Varying a minibinder against the mercuric resistance operon regulatory protein

A surface crowded with arginines poses an awkward chemical problem. Their side chains are charged, flexible and well hydrated, so a binder has to repay the cost of holding them still and displacing their water. The site considered here, on the bacterial mercuric resistance operon regulatory protein, mixed arginines with tyrosines and exposed backbone across helices and loops.

Target sequence: MRTGELAARAGINAQTLRYYERRGLLARPARSPAGYRSYPDEAVAVVRFVKRSQELGFTLDEVAELLRLADGGPDDCDTARALAESRVAELERRIADLQRMRGSLAELIATCELPRNRRSCPILTSLHEGDHP

Starting minibinder, 72 residues: DMEVMRIFAEQEERLNGLLDQFHAKKGGMSEAKRAEIVRVFDEANALIDAGEEENIATVDALLARLSALIQS

Computed backbone of the complex, before any changes:
Amino acid sequence: MRTGELAARAGINAQTLRYYERRGLLARPARSPAGYRSYPDEAVAVVRFVKRSQELGFTLDEVAELLRLADGGPDDCDTARALAESRVAELERRIADLQRMRGSLAELIATCELPRNRRSCPILTSLHEGDHP
Amino acid sequence: DMEVMRIFAEQEERLNGLLDQFHAKKGGMSEAKRAEIVRVFDEANALIDAGEEENIATVDALLARLSALIQS
């Protein structure tokens, strides 16, 4: 298939396809006898795999390792599991951080619901105090 | 980066348009002219496939040369 068809079927644009090729994640296609780039049908699955893996937060180096492991036996599956577990641990840390940030803002918002005689903006006051050494 | 890859994707589209024109006209071309056009296509393809930013201007020049050769 040509570049435009692959991009459409994989749900990406042509510049992203070229970036994946440059990074070695997608094999550079042969050219047809007429001189056009011609991708095999299997390329759609590879591109979708790379796209989905990036959405889960894998680096492109980690995606390259996952692609290499895809043809492996049980030992290669154990390596892929370890990469995924490391990614889950990183996501859990980020969720905890975001939950702390959400909680801090919720507390500041709650202080804005105090009686009218407390009309200084606690959100702006808190941010001002964070700016003072 | 992504802007460089966008430019090469656009250059590939222009190359494909020139390939269409070449195939439509090649039966009326001399063997020497067809061979020169193929050499210029091969050079442009190699530079686009390498994807280095410094190649962009050279690829633009090669695409202009291809257009002139095909229409002459």
């Amino acid at each position: 298939m040509r570049t435009g068809e692959l991009a459409a079927r994989a749900g990406i644009n042509a510049q992203t396809l070229r970036y994946y090729e440059r990074r070695g994640l997608l094999a550079r296609p042969a050219r047809s006898p007429a001189g056009y780039r011609s991708y095999p049908d299997e390329a759609v699955a590879v591109v979708r795999f790379v796209k989905r893996s990036q959405e889960l937060g894998f680096t492109l180096d980690e995606v390259a390792e996952l692609l290499r492991l895809a043809d492996g036996g049980p030992d290669d599956c154990d390596t892929a599991r370890a990469l995924a577990e490391s990614r889950v641990a990183e996501l859990e840390r980020r969720i905890a951080d975001l939950q702390r940030m959400r909680g801090s803002l919720a507390e500041l918002i709650a202080t804005c619901e105090l009686p009218r005689n407390r009309r200084s903006c606690p959100i702006l006051t808190s941010l001002h105090e964070g700016d003072h050494p | 980066d992504m802007e460089v890859m966008r430019i090469f994707a656009e250059q590939e589209e222009r190359l494909n348009g020139l390939l269409d024109q070449f195939h439509a006209k090649k039966g009326g071309m001399s063997e020497a002219k067809r061979a020169e056009i193929v050499r210029v296509f091969d050079e442009a393809n190699a530079l686009i496939d390498a994807g280095e930013e410094e190649n962009i201007a050279t690829v633009d020049a090669l695409l202009a040369r291809l257009s002139a050769l095909i229409q002459s």

The binder met this site with its first two helices and the loop after the second. Each variant was made from, and compared with, the best design up to that point, called the parent sequence. All structures and outcomes here are computed predictions, untested by experiment.

1. There was reason to expect that D49->L made binding to the target far weaker. On the binder's second helix, D49 had formed salt bridges with target R31 and R37, and met R28 through packing and a backbone hydrogen bond. The variant had no reliable bound structure, plausibly because leucine offered nothing to balance those positive charges.

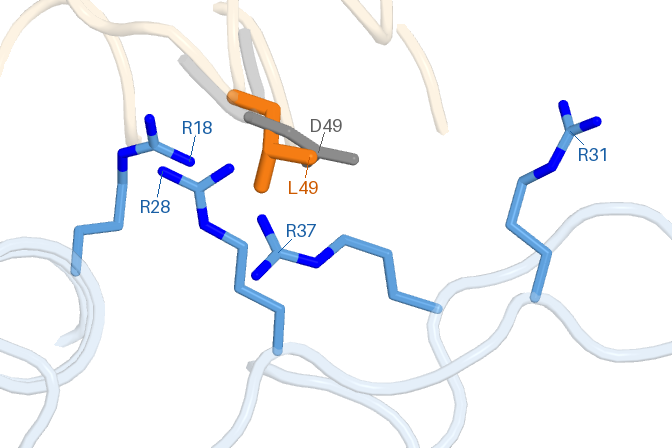
D49->L beside target R18, R28, R31 and R37, with the old side chain gray, the new one orange and target residues blue. Only one of the repeated predictions is pictured each time, with dashes for its possible hydrogen bonds; the text goes by what most predictions agree on, which may be fewer bonds.

2. When L19->V was applied to the binder, predicted binding went down sharply. L19, on the first helix, had rested against G35 and Y36 in the target's loop. With valine the placement of the binder became uncertain, perhaps because this shorter, beta-branched residue reaches less far and suits a helix less well.

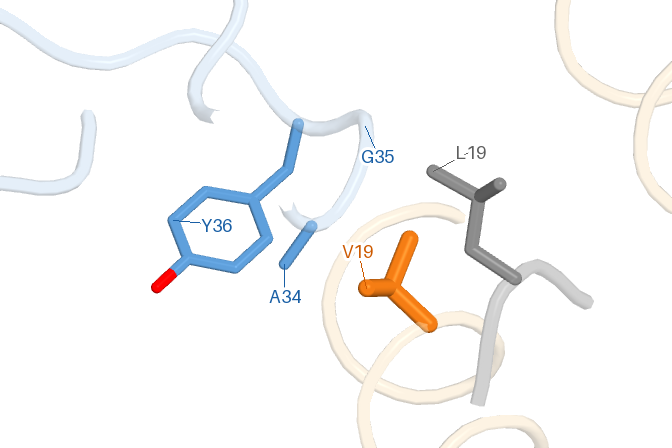
L19->V with target A34, G35 and Y36.

3. Predicted affinity after H23->M stood far below that of the parent sequence. H23 of the first helix had hydrogen-bonded to the backbone of target A34 while lying against A34 and Y36. No dependable complex emerged with methionine, which suggested that the polar ring helped locate the binder on this loop.

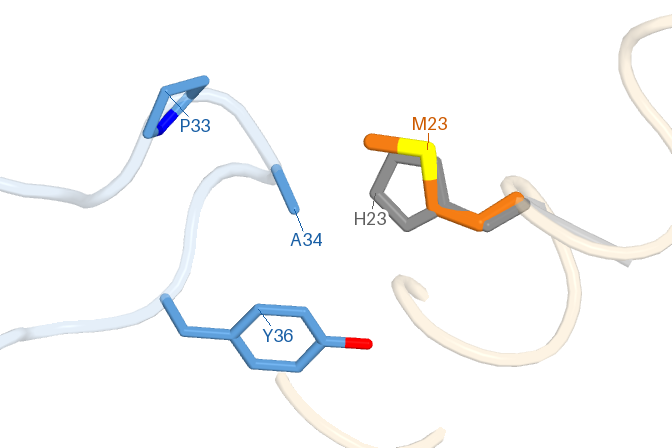
H23->M laid onto the parent's pose, with target P33, A34 and Y36.

4. With M5->L + A50->Q, the modelled association seemed to improve. On the first helix, L5 kept methionine's packing against target Q15, R18 and Y19 but no longer reached R22. On the second, position 50 gave up a backbone hydrogen bond to target R22, as did I48 to target R18. These losses did not explain the gain, and neither mutation could be credited alone. Both entered the parent sequence.

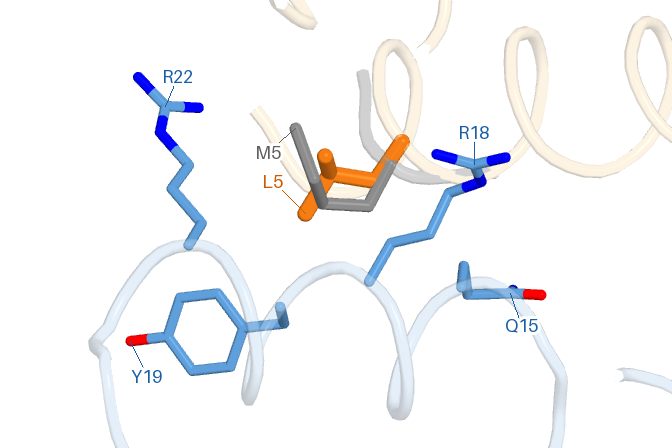
M5->L with target Q15, R18, Y19 and R22.

5. For the D20->W variant, binding was expected to be much weaker than the parent's. D20, on the first helix, had made a salt bridge with target R2 and a hydrogen bond with Y36. The variant could not be placed with confidence, and a bulky, neutral indole probably replaced neither interaction.

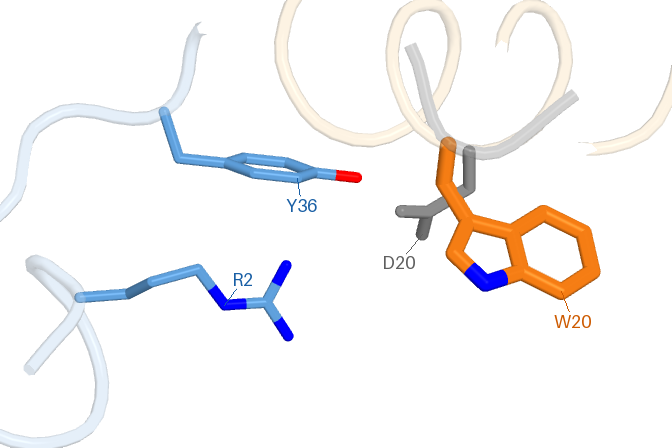
D20->W near target R2 and Y36.

6. Computed scoring of N45->Y + D49->Y placed it below the parent sequence. Y45, on the second helix, lay against target R31 and R37 but lacked asparagine's hydrogen bond to R31. Y49 touched target R28 and R37 and hydrogen-bonded to R28, without aspartate's salt bridges. Aromatic packing apparently fell short of the polar contacts it replaced, even though binder D42 now paired with target R31.

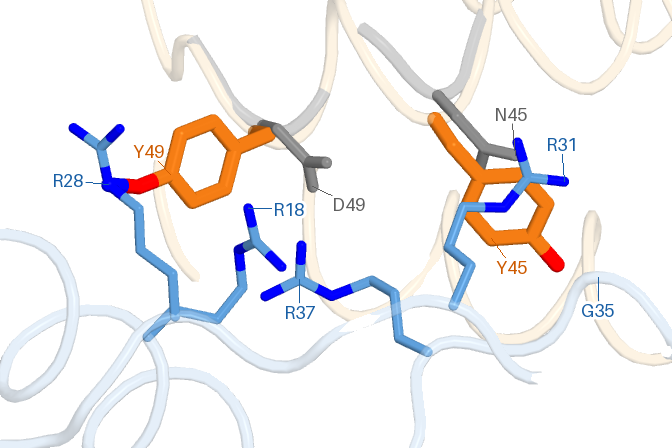
N45->Y + D49->Y among target R18, R28, R31, G35 and R37.

7. There was reason to expect that G27->P + N45->D weakened binding greatly. G27 lay in a binder loop with no lasting target contact, whereas N45 had hydrogen-bonded to target R31. No trustworthy complex was obtained. Proline may have strained the loop, or aspartate may have sat poorly near binder D49, but the effects could not be separated.

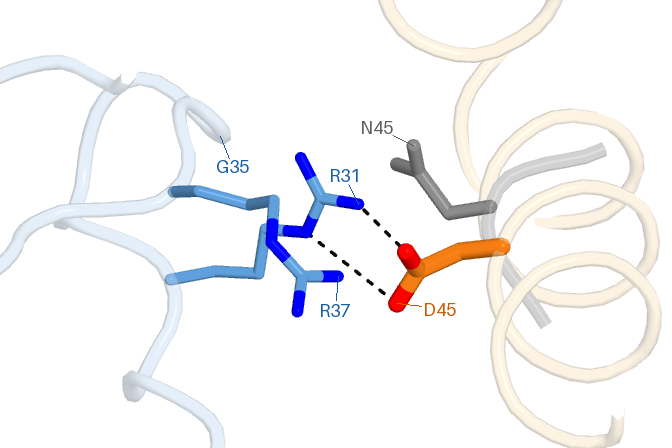
N45->D with target R31, G35 and R37.

8. When L5->H was applied, predicted binding went down. Histidine kept contact with target Q15 and Y19 but exchanged R18 for R22, while binder I48 and Q50 gained backbone hydrogen bonds to the target. A polar ring probably suited this patch less well than leucine, which could lie along the hydrocarbon stem of target R18.

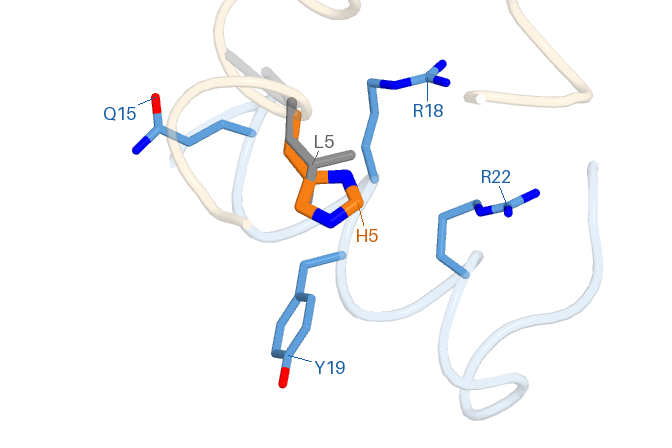
L5->H facing target Q15, R18, Y19 and R22.

9. Predicted affinity after L5->F stood about level with that of the parent sequence. Phenylalanine retained leucine's partners and added target R22, and binder I48 regained its backbone hydrogen bond to target R18. The position seemed to accept a larger hydrophobic group without rewarding it, and leucine stayed.

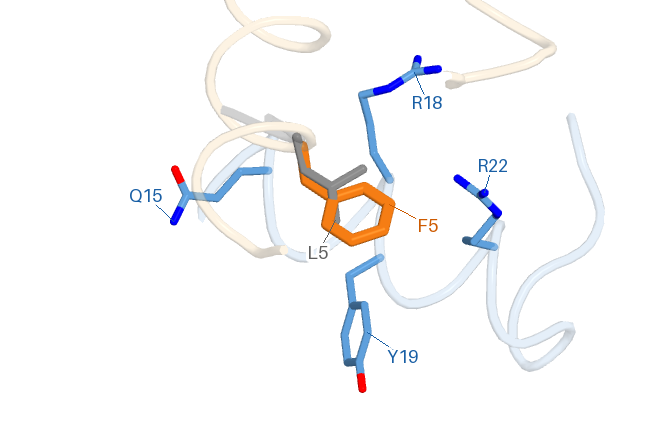
L5->F facing target Q15, R18, Y19 and R22.

10. With A9->P, the modelled association seemed to deteriorate severely. A9 had sat against target A14 from within the first helix. Proline lacks the amide hydrogen that a helix relies on, so a distorted backbone was a likely reason why no convincing bound arrangement appeared.

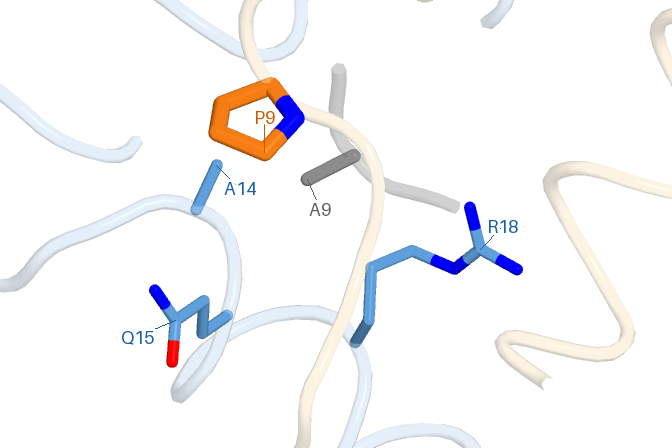
A9->P near target A14, Q15 and R18.

11. For the M2->D variant, binding was expected to be weaker than the parent's. At the start of the first helix, methionine had covered target Q15 and Y19, while aspartate made only a backbone hydrogen bond to Q15. The lost nonpolar contact seemed to outweigh new packing between binder E12 and target R18.

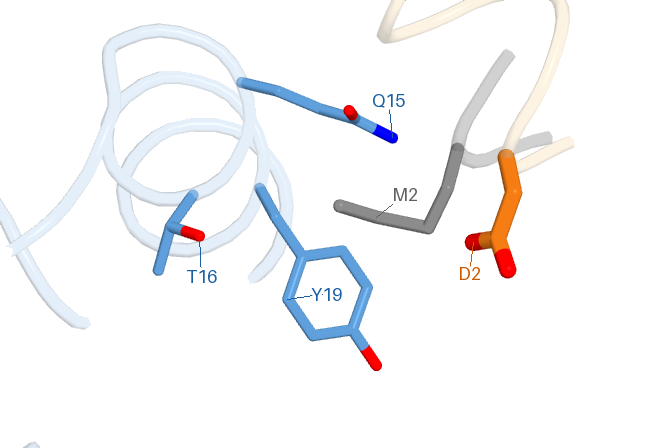
M2->D with target Q15, T16 and Y19.

12. Computed scoring of Q21->R placed it roughly level with the parent sequence. Neither side chain at this first-helix position engaged the target consistently, which probably explained why the added charge mattered so little. The mutation was not kept.

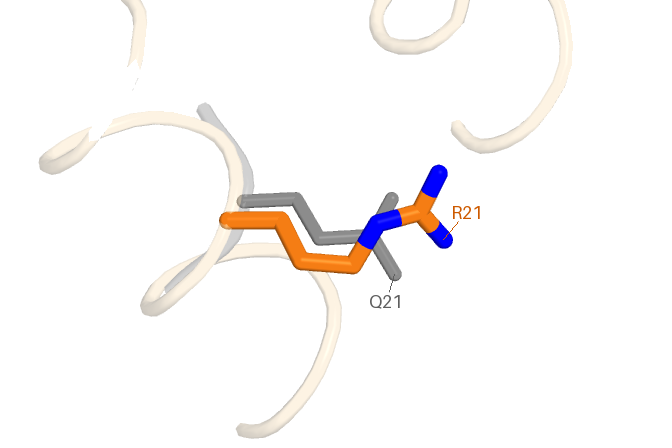
Q21->R, with no target residue near enough to be drawn.

13. There was reason to expect that A9->D made binding far weaker. Where alanine had nestled against target A14, aspartate only grazed A14 and R18. Nearby, binder E12 lost its hydrogen bond to target T3 and switched its salt bridge from R37 to R31. A carboxylate in this close, nonpolar contact appeared to disturb its neighbours too.

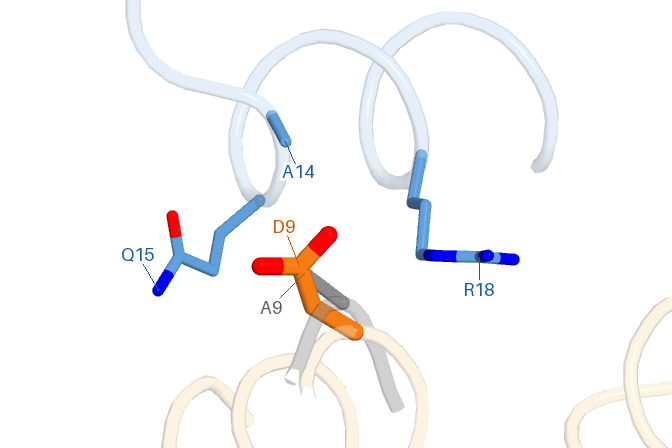
A9->D near target A14, Q15 and R18.

14. When D49->T was applied, predicted binding fell. Threonine still leaned on target R28 but lost the salt bridges to R31 and R37, and a new one between binder D42 and target R31 did not make up the difference. As with leucine, the missing negative charge was the likely cost.

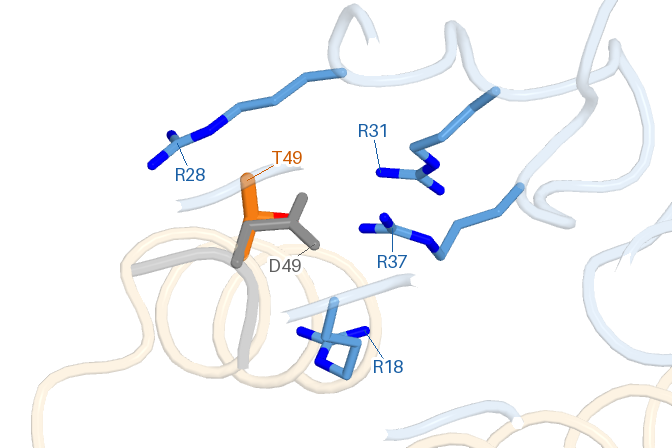
D49->T among target R18, R28, R31 and R37.

15. Predicted affinity after F8->A + F41->R stood above that of the parent sequence. A8, on the first helix, still touched target R18. On the second, F41 had made no persistent target contact, but R41 hydrogen-bonded to the backbone of target P33 and A34 and lay against G35. Binder N45, I48 and Q50 also gained hydrogen bonds, although E12 lost its salt bridge to target R37. Arginine's reach and hydrogen-bond donors suit exposed carbonyls, but its share of the gain was not isolated. Both mutations were carried forward.

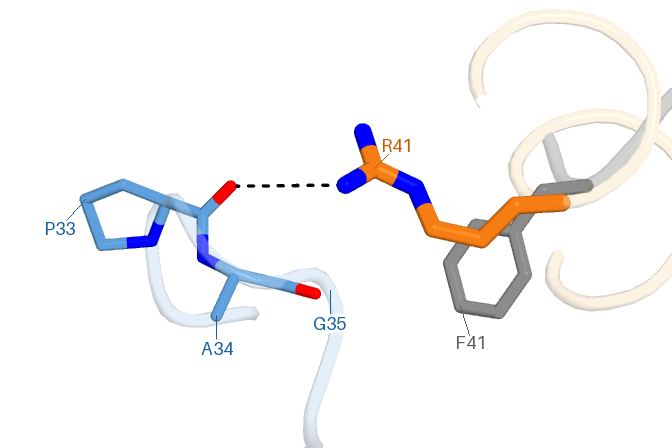
F41->R beside target P33, A34 and G35.

16. With G51->E, the modelled association seemed to improve. In the loop after the second helix, glutamate kept glycine's backbone hydrogen bond to target R22 and added salt bridges with R18 and R22. These apparently outweighed the nearby negative charge of target E21, along with the loss of binder E52's salt bridge and the backbone hydrogen bonds of I48 and Q50. E51 joined the parent sequence.

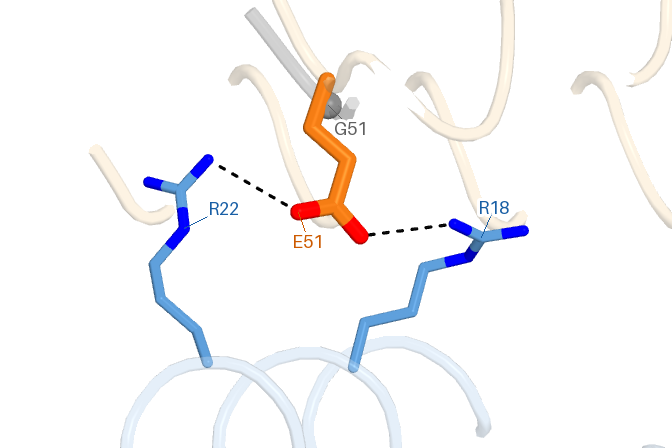
G51->E with target R18 and R22.

17. For the N45->L + D49->E variant, binding was expected to be weaker than the parent's. E49 kept salt bridges with target R18, R31 and R37 and added R28, and binder E12 gained salt bridges too. However, L45 lost asparagine's hydrogen bonds to target R31 and G35, while binder E12 left target T3 and binder R41 stopped packing against G35. Extra charge pairs seemed unable to offset a poorer fit, though either mutation could have been responsible.

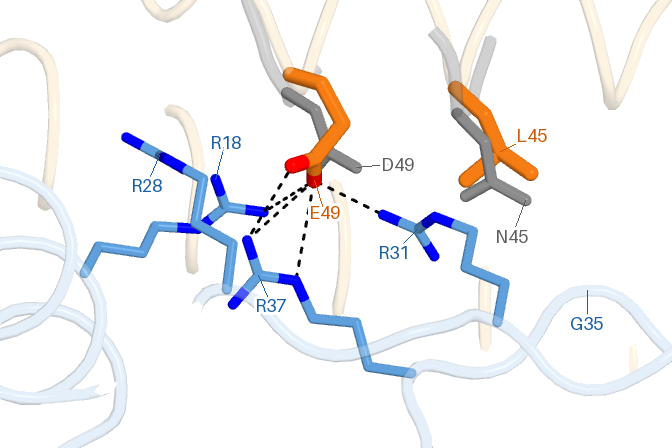
N45->L + D49->E among target R18, R28, R31, G35 and R37.

18. Computed scoring of E51->W placed it far below the parent sequence. Glutamate had bridged target R18 and R22, whereas tryptophan left the binding mode unresolved. Since uncharged glycine had been tolerated here, bulk probably added to the cost of losing the charge.

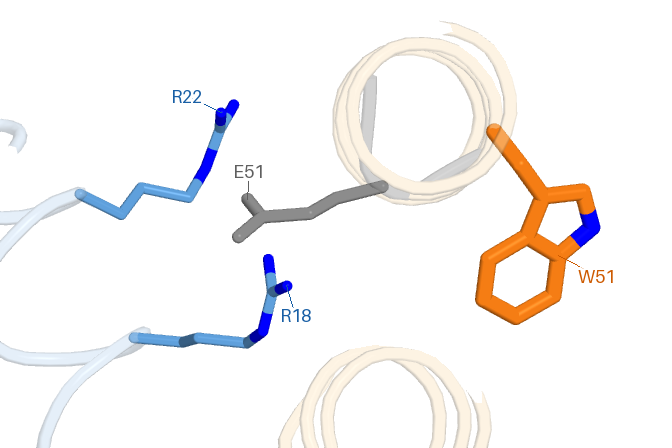
E51->W with target R18 and R22.

19. There was reason to expect that L5->M + A8->F, restoring both starting residues, made binding weaker. M5 added target R22 to its contacts with R18 and Y19, and F8 touched R18 as alanine had. Elsewhere, hydrogen bonds from binder R41 to target P33 and from binder E51 to target R22 disappeared. The restored side chains may have shifted the binder, but neither could be blamed alone.

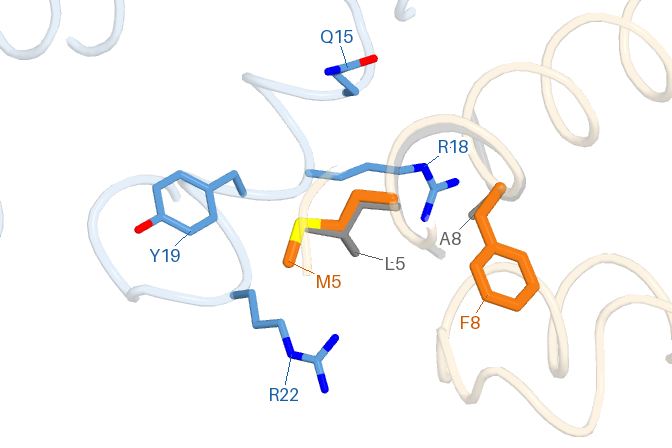
L5->M + A8->F with target Q15, R18, Y19 and R22.

The best design was variant 16, which carried M5->L + F8->A + F41->R + A50->Q + G51->E. Its interface was modelled with confidence, and its predicted binding ranked far above that of the start.

Final sequence: DMEVLRIAAEQEERLNGLLDQFHAKKGGMSEAKRAEIVRVRDEANALIDQEEEENIATVDALLARLSALIQS

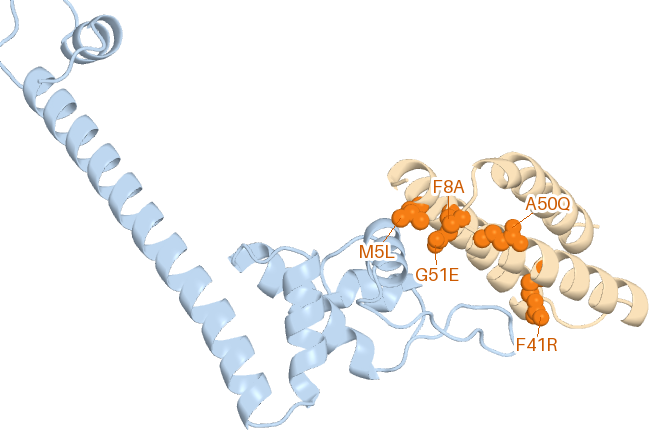
The whole final complex, with the target pale blue, the binder pale orange and side chains that differ from the start as orange spheres.

Overall, the predictions favored acidic side chains placed where target arginines converged. Binder D49 paired with target R18, R31 and R37, and binder E51 with target R18 and R22. On the first helix, E12 and D20 reached target R18 and R2, respectively. Negative charge did not help everywhere, however. Facing the target's helix from A14 to Y19, the preferred binder residues were nonpolar: methionine at 2, leucine or phenylalanine at 5, and a small alanine at 9.

Along the target's loop from R31 to Y36, the predictions favored hydrogen-bonding side chains, namely binder D20, H23, R41 and N45, with L19 supplying close packing. The support for R41 came only together with A8, and N45 was never changed alone. The changes to avoid were removing the charge at binder position 49, putting tryptophan at 20 or 51, shortening L19, replacing H23 with methionine, placing proline at 9, and introducing aspartate at 2 or 9 or histidine at 5.